The target is a bacterial methyltransferase, or possibly one domain of it.

Target sequence: MKKIRPTSGKVKQALFNILYDITGESFLDLFAGTGEIGLTAVKKGASQVIFVEKDRKRAEQIKKKVSKYTQNFKVITADAIKFLKNYKKEAFDIIFADPPYDYKDYEKLIDLALEKLSENGVFILEHRSDRHFGADEERTYGDTTLSFWRKA

Starting binder, a 67-residue minibinder: NPSEETTLFIIRIDTGKIARYKKRIAKLEKNPGDPANRENAAELKSVLKEVEKRLKESLKEYARQQQ

Predicted starting complex, target first:
Amino acid sequence: MKKIRPTSGKVKQALFNILYDITGESFLDLFAGTGEIGLTAVKKGASQVIFVEKDRKRAEQIKKKVSKYTQNFKVITADAIKFLKNYKKEAFDIIFADPPYDYKDYEKLIDLALEKLSENGVFILEHRSDRHFGADEERTYGDTTLSFWRKA
Amino acid sequence: NPSEETTLFIIRIDTGKIARYKKRIAKLEKNPGDPANRENAAELKSVLKEVEKRLKESLKEYARQQQ
């Protein structure tokens, strides 16, 4: 069975309950997939949302879906780590990453994401509950965990 | 089941957001002749009030957890 499934409604609700009102904030969806998380950020008032998705077909689907709600977004067809290394513009207030379950580069991903956070920004990683990465806070929902880092 | 650590994390997130919003509002108010700046500042002020409300609620919860 392929492990491509959307973030559960409970996990999404918990994420946005912690993030609260995000009006005016910049948001990066690093492994955008269906774009559900980044689209939720658009709907909750984020002023700039960037979706990073490696699969070109999925990236086009995200563009079509999100354009119904705003024109102030970007979809980048790229590897997440390559995107982060090459990105030299304004830092992000919120970065979200939901890499595939067999992802190998967690430490590099976390380090690069934290470098790209604005002052007091938040990085959120969705991962298997049997993994731990030294986050400031973890919230576990069965076999899925959200890990949170805050940049001071 | 929220823990003391979770309550502190939310307090820290909201405190940082308040600082960020105040800085943005101040920047927008330096150029108030632009109608977009006035509208954006008003919107951020409304959000700031809601974040300050949650911070107050979280601080009360944290105090309760210390008893």

The site runs from a target helix (N17 to L19) through a loop (Y20 to G24) to E25, and takes in nearby D93, S118 to V122, and the strand residues E137, R139, F148 and R150. The binder meets it with two helices. All structures and binding effects described here are computed, not measured. Mutations always refer to the binder, and each variant is compared with its parent, the best design so far.

E43H changes a helix 2 glutamate that rests against target T23. Relative to the parent, it is predicted to strongly disfavor complex formation. No reliable pose emerges, and that modest contact does not explain so large a loss.

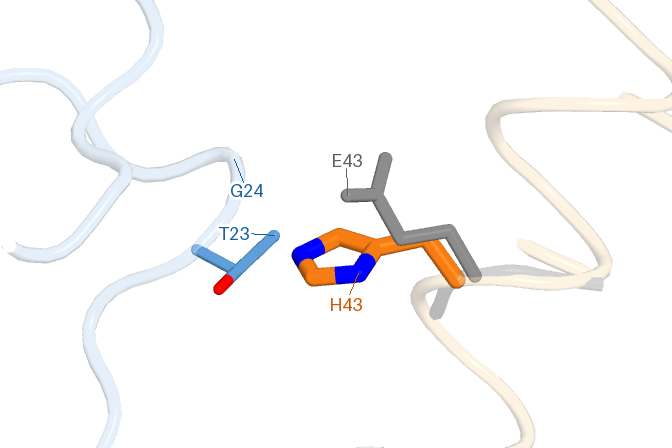
E43H laid onto the parent's pose near target T23 and G24, with the old side chain gray, the new one orange and target residues blue. Here and below, any dashes link polar atoms that lie close in one sampled model; the discussion ignores those that don't recur across predictions.

V47S replaces a helix 2 valine lying against target D21 and T23. Under this mutation, predicted binding is better, and the variant becomes the parent. The serine hydrogen-bonds to D21, and binder K17 gains contact with target E25. A small hydroxyl probably suits this polar loop better than valine's methyl groups.

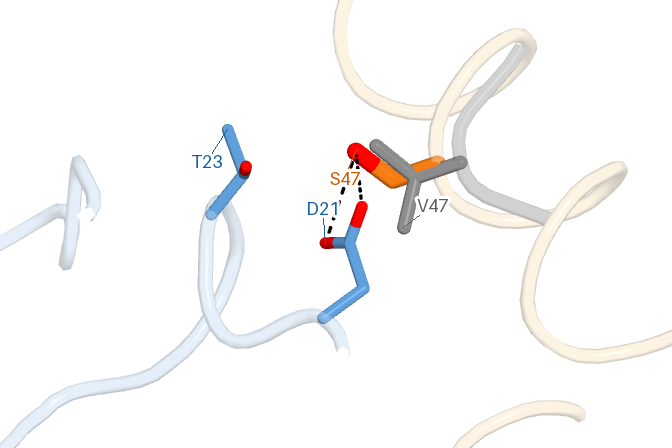
V47S with target D21 and T23.

S47L exchanges that serine, and its bond to target D21, for leucine. Once it is in the sequence, expected affinity is far lower, with no dependable pose. Leucine cannot make the hydrogen bond and may be too bulky this close to the loop.

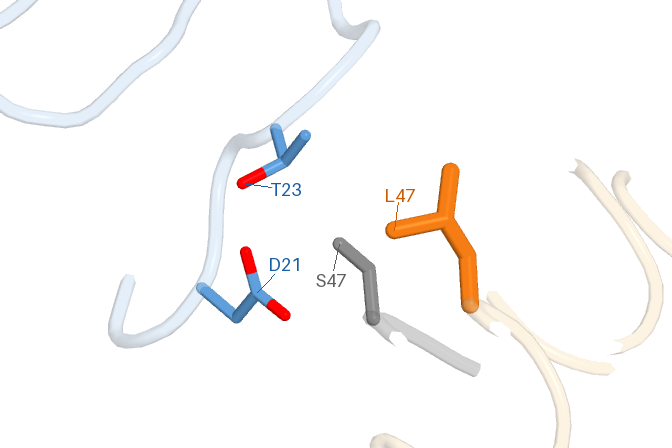
S47L with target D21 and T23.

R20Y alters a helix 1 arginine that forms salt bridges with target E25 and D93 and hydrogen-bonds to the backbone of E119 and N120. It makes the design bind far worse in the model, which finds no convincing pose. A neutral ring presumably cannot replace a positive group suited to both carboxylates and backbone carbonyls.

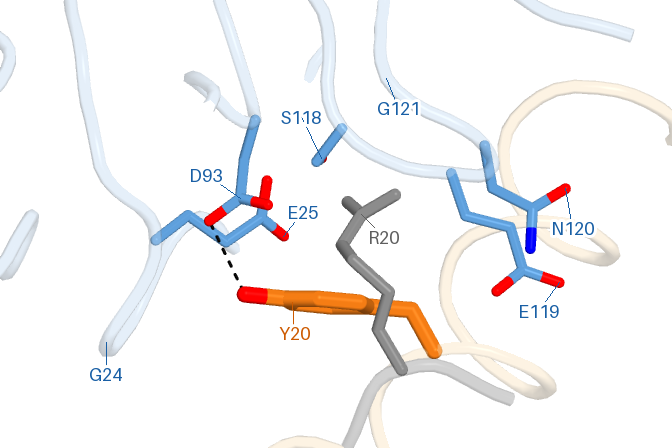
R20Y with target E25, D93, E119 and N120.

F9M/S47Q/R54F touches both helices. Binder F9 packs against target D136, E137 and F148, S47 bonds to D21, and R54 lies on Y20 while bonding to the backbone of N17 and I18. The combination seems to weigh heavily against the modelled complex. There is no reliable pose, and no single mutation can be blamed.

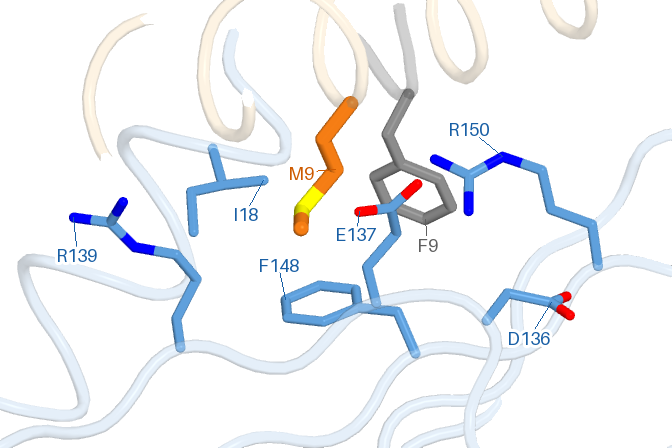
F9M with target I18, D136, E137 and F148.

F9L changes only the phenylalanine lying on target D136, E137 and F148. With it, computed binding improves, and the variant is carried forward. Leucine packs against target I18, E137, R139 and F148. Binder E5 and R12 gain salt bridges to R139 and E137 respectively, and T6 moves its hydrogen bond from E137 to R139, although I13 loses V122 and R20 loses the E119 backbone. The smaller side chain may let helix 1 settle more comfortably.

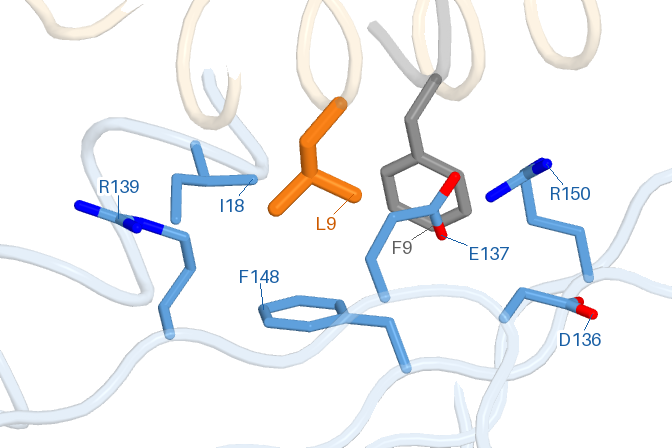
F9L with target I18, E137, R139 and F148.

L9V shortens the leucine nestled among target I18, E137, R139 and F148. With valine in place, predicted affinity is lower. It reaches the same residues, while binder I13 trades target F148 for V122. The contacts say little about why, but valine may fill the space less well, and it is a poorer helix former.

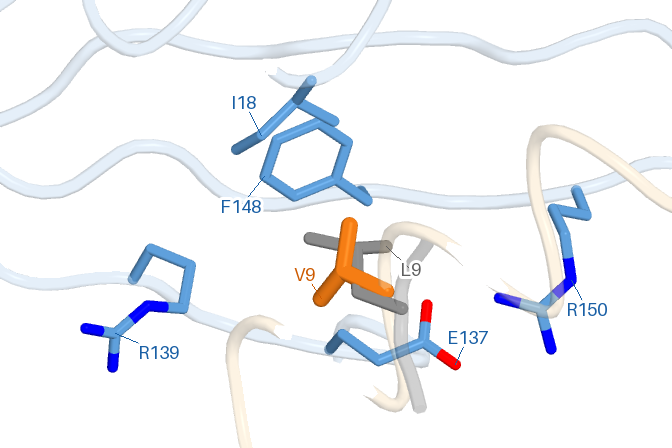
L9V with target I18, E137, R139 and F148.

A19M lengthens a helix 1 residue that only grazes target N120. The design is expected to bind about as before, so the parent stays. Methionine hardly engages N120 either, suggesting a peripheral position.

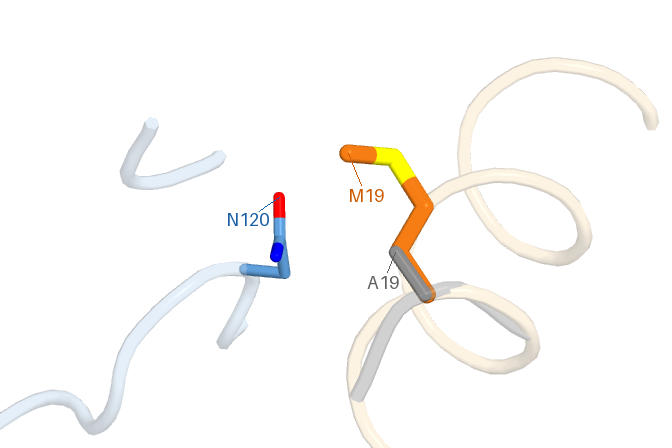
A19M with target N120.

L9Y/I13V/S47D changes the packed leucine, an isoleucine resting on target F148, and the serine, which in this parent only brushes D21 and T23. Relative to the parent, the set strongly disfavors the predicted complex, leaving no credible pose. Tyrosine could crowd its patch and aspartate could repel target D21, but these effects cannot be separated.

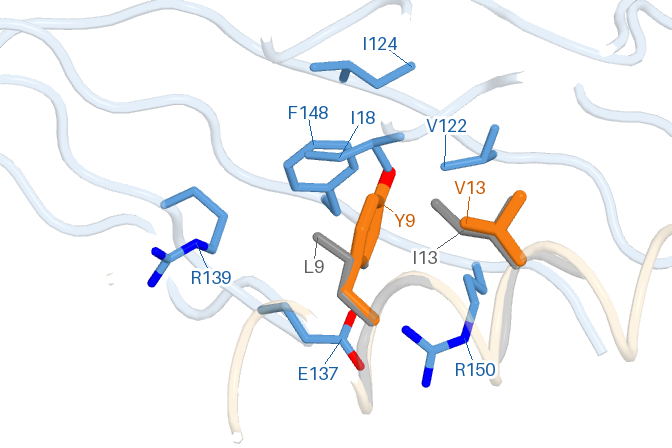
L9Y and I13V laid onto the parent's pose near target I18, V122 and F148.

S3L/L9M/I10A alters a loop serine at the edge of target R139, along with binder L9 and I10, which both pack against I18. Under these mutations, modelled binding is far worse and the pose is uncertain. Weaker packing around I18 is plausible, though no mutation is isolated.

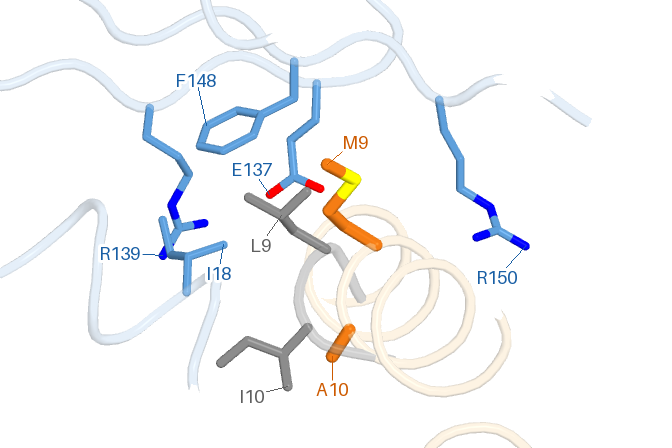
L9M and I10A with target I18, R139 and F148.

L9S puts a small polar residue where leucine meets target I18, E137, R139 and F148. Once it is present, expected affinity drops sharply, again without a trustworthy pose. Alongside valine, this suggests that the position needs enough nonpolar bulk to cover I18 and F148.

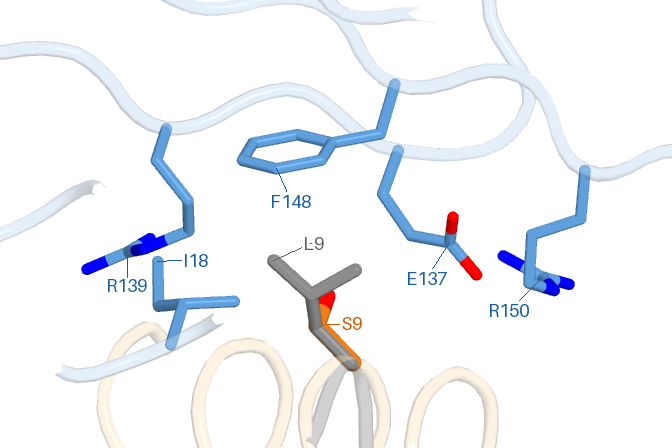
L9S laid onto the parent's pose near target I18, E137, R139 and F148.

R20N returns to the arginine that pairs with target E25 and D93 and bonds to the N120 backbone. It makes predicted binding far weaker. Asparagine hydrogen-bonds to N120 and the E119 backbone, but the arginine's salt bridges are gone, as is that between binder E5 and target R139. As with tyrosine, a neutral side chain appears insufficient beside these acids.

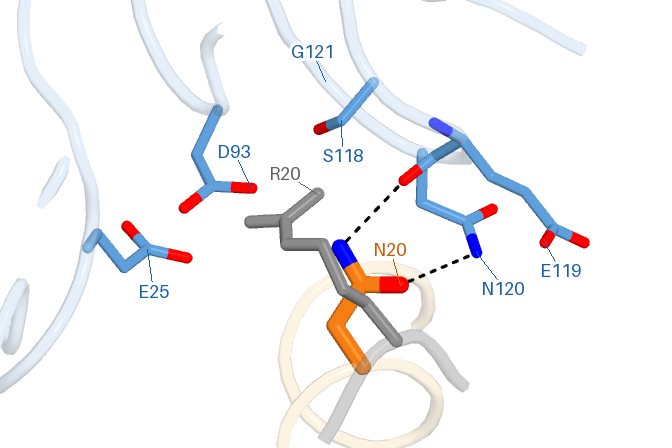
R20N with target E25, D93, E119 and N120.

E5P/L9D/K23R changes the glutamate paired with target R139, the packed leucine, and a lysine paired with target E119. Together they seem to strongly disfavor the computed complex. The pose shifts: binder P5 lies on target N17 and I18, R23 keeps E119, and D9 pairs with R139 and R150 but sits near the like-charged E137. Binder I10 and I13 lose I18 and F148, so the new salt bridges apparently do not make up for lost packing.

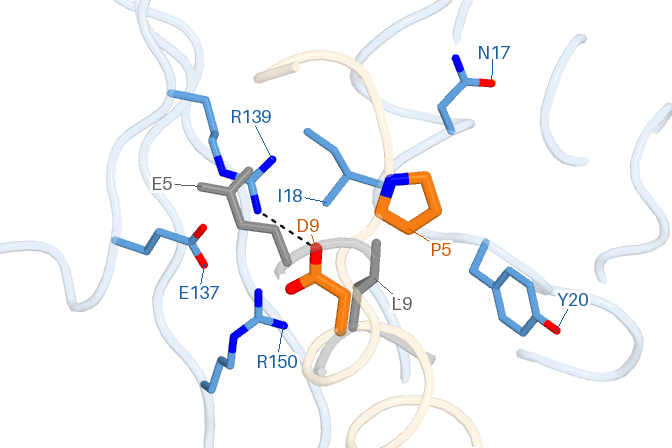
L9D and E5P, with the old binder laid onto the new pose, near target N17, I18, E137, R139 and R150.

L9F/I13V/R20P restores the starting phenylalanine, trims the isoleucine on target F148, and replaces the arginine bridging E25 and D93. Under this combination, predicted binding is far worse, with no dependable pose. Proline is a natural suspect, since it removes the charge and tends to break helices, but it is not tested alone.

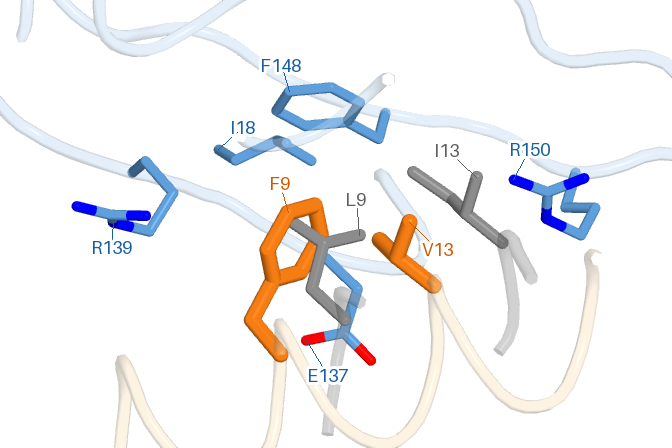
L9F and I13V with target I18, E137, R139 and F148.

Y21H/E50R/V51I replaces a tyrosine that hydrogen-bonds to target E25 and the T23 backbone, plus helix 2 residues that only skim target Y20 and D21. With these in the sequence, expected affinity is higher, and the variant becomes the parent. Binder H21 packs on E25 without the tyrosine's hydrogen bonds, R50 forms a salt bridge with D21, and I51 packs against D21. Binder R24 also gains a salt bridge to E25, and S47 rests on T23. Reversing the charge beside D21 looks helpful, but the credit belongs to the set.

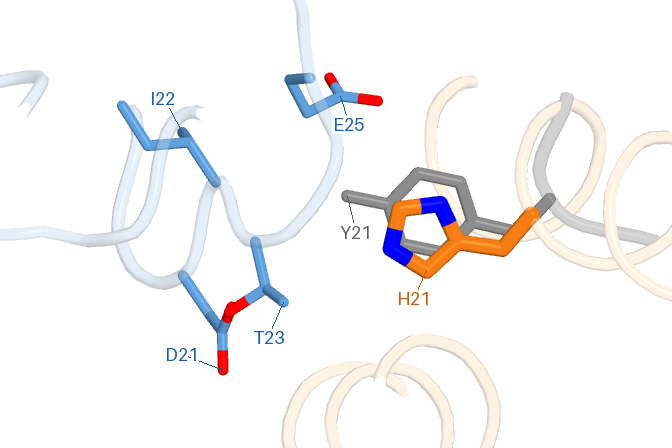
Y21H with target D21, T23 and E25.

E43Q neutralizes the glutamate that now only brushes target T23. The design is predicted to bind much as before, and the parent is kept. Glutamine stays just as marginal. The charge seems dispensable here, so the earlier histidine result may reflect its shape or the different parent.

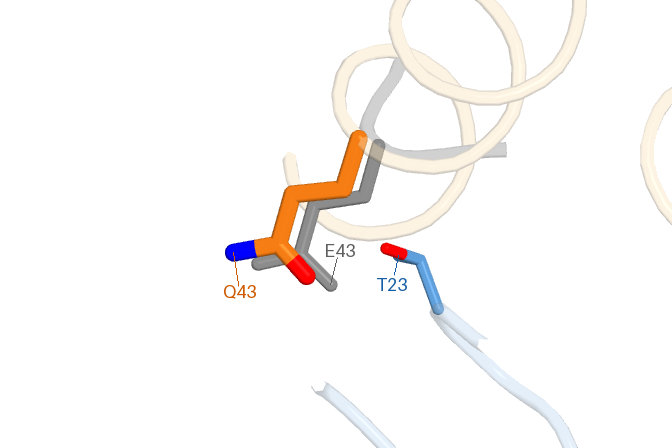
E43Q with target T23.

H21F/R24E/R54E changes the histidine on target E25, the arginine paired with E25 and D93, and the arginine that lies on Y20 and bonds to the N17 and I18 backbone. Relative to the parent, these mutations strongly disfavor the predicted complex. Binder F21 and E54 keep the packing, but the backbone bonds disappear and E24 makes no lasting contact. Reversing charges beside an acidic surface is a likely cause, though the individual shares are unknown.

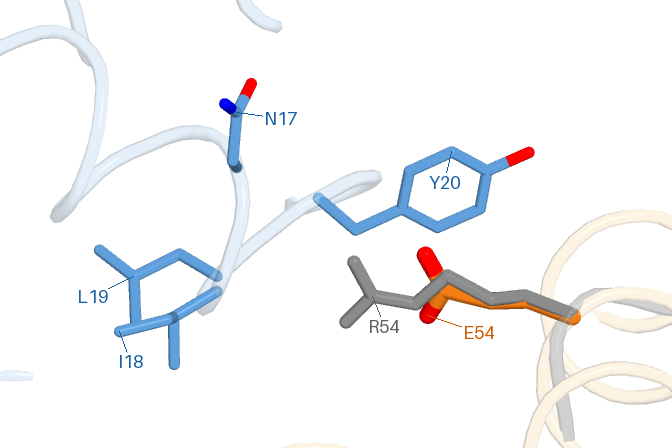
R54E with target N17, I18, L19 and Y20.

The best design overall carries F9L/Y21H/V47S/E50R/V51I. It has a confidently modelled interface and is predicted to bind far better than the start.

Final sequence: NPSEETTLLIIRIDTGKIARHKKRIAKLEKNPGDPANRENAAELKSSLKRIEKRLKESLKEYARQQQ

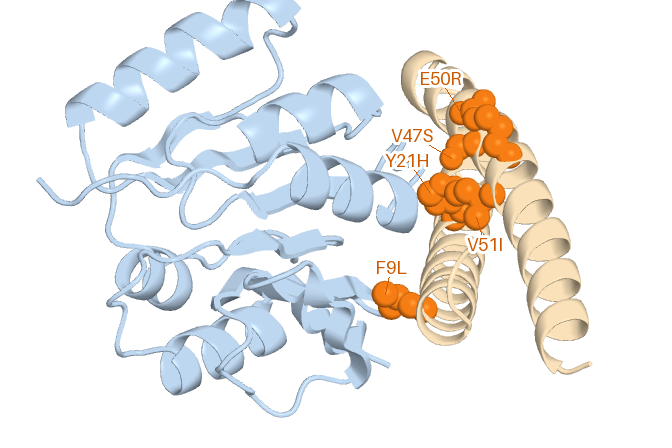
The final complex, with the target pale blue, the binder pale orange and side chains that differ from the start as orange spheres.

For this target, the predictions favor a binder with a compact hydrophobic patch and positive charges facing the site's acids. Binder position 9 does best with leucine against target I18 and F148, flanked by I10 and I13. Phenylalanine and valine do less well there, and serine far less. Arginine at binder position 20, reaching target E25 and D93, is the best-supported charge. Binder R12, K23, R24 and R50 also pair with target acids, while K17 and R54 bond to the backbone of the target's helix and loop, though none of these is tested alone. Beside target D21, the predictions prefer a small polar serine at binder position 47, and the best design adds H21 and I51 along the same stretch. Binder positions 19 and 43 show no gain from the substitutions tried. The changes to avoid are leucine at 47, histidine at 43, loss of the arginine at 20 or of nonpolar bulk at 9, and probably acidic side chains facing target D21, E25 or D93.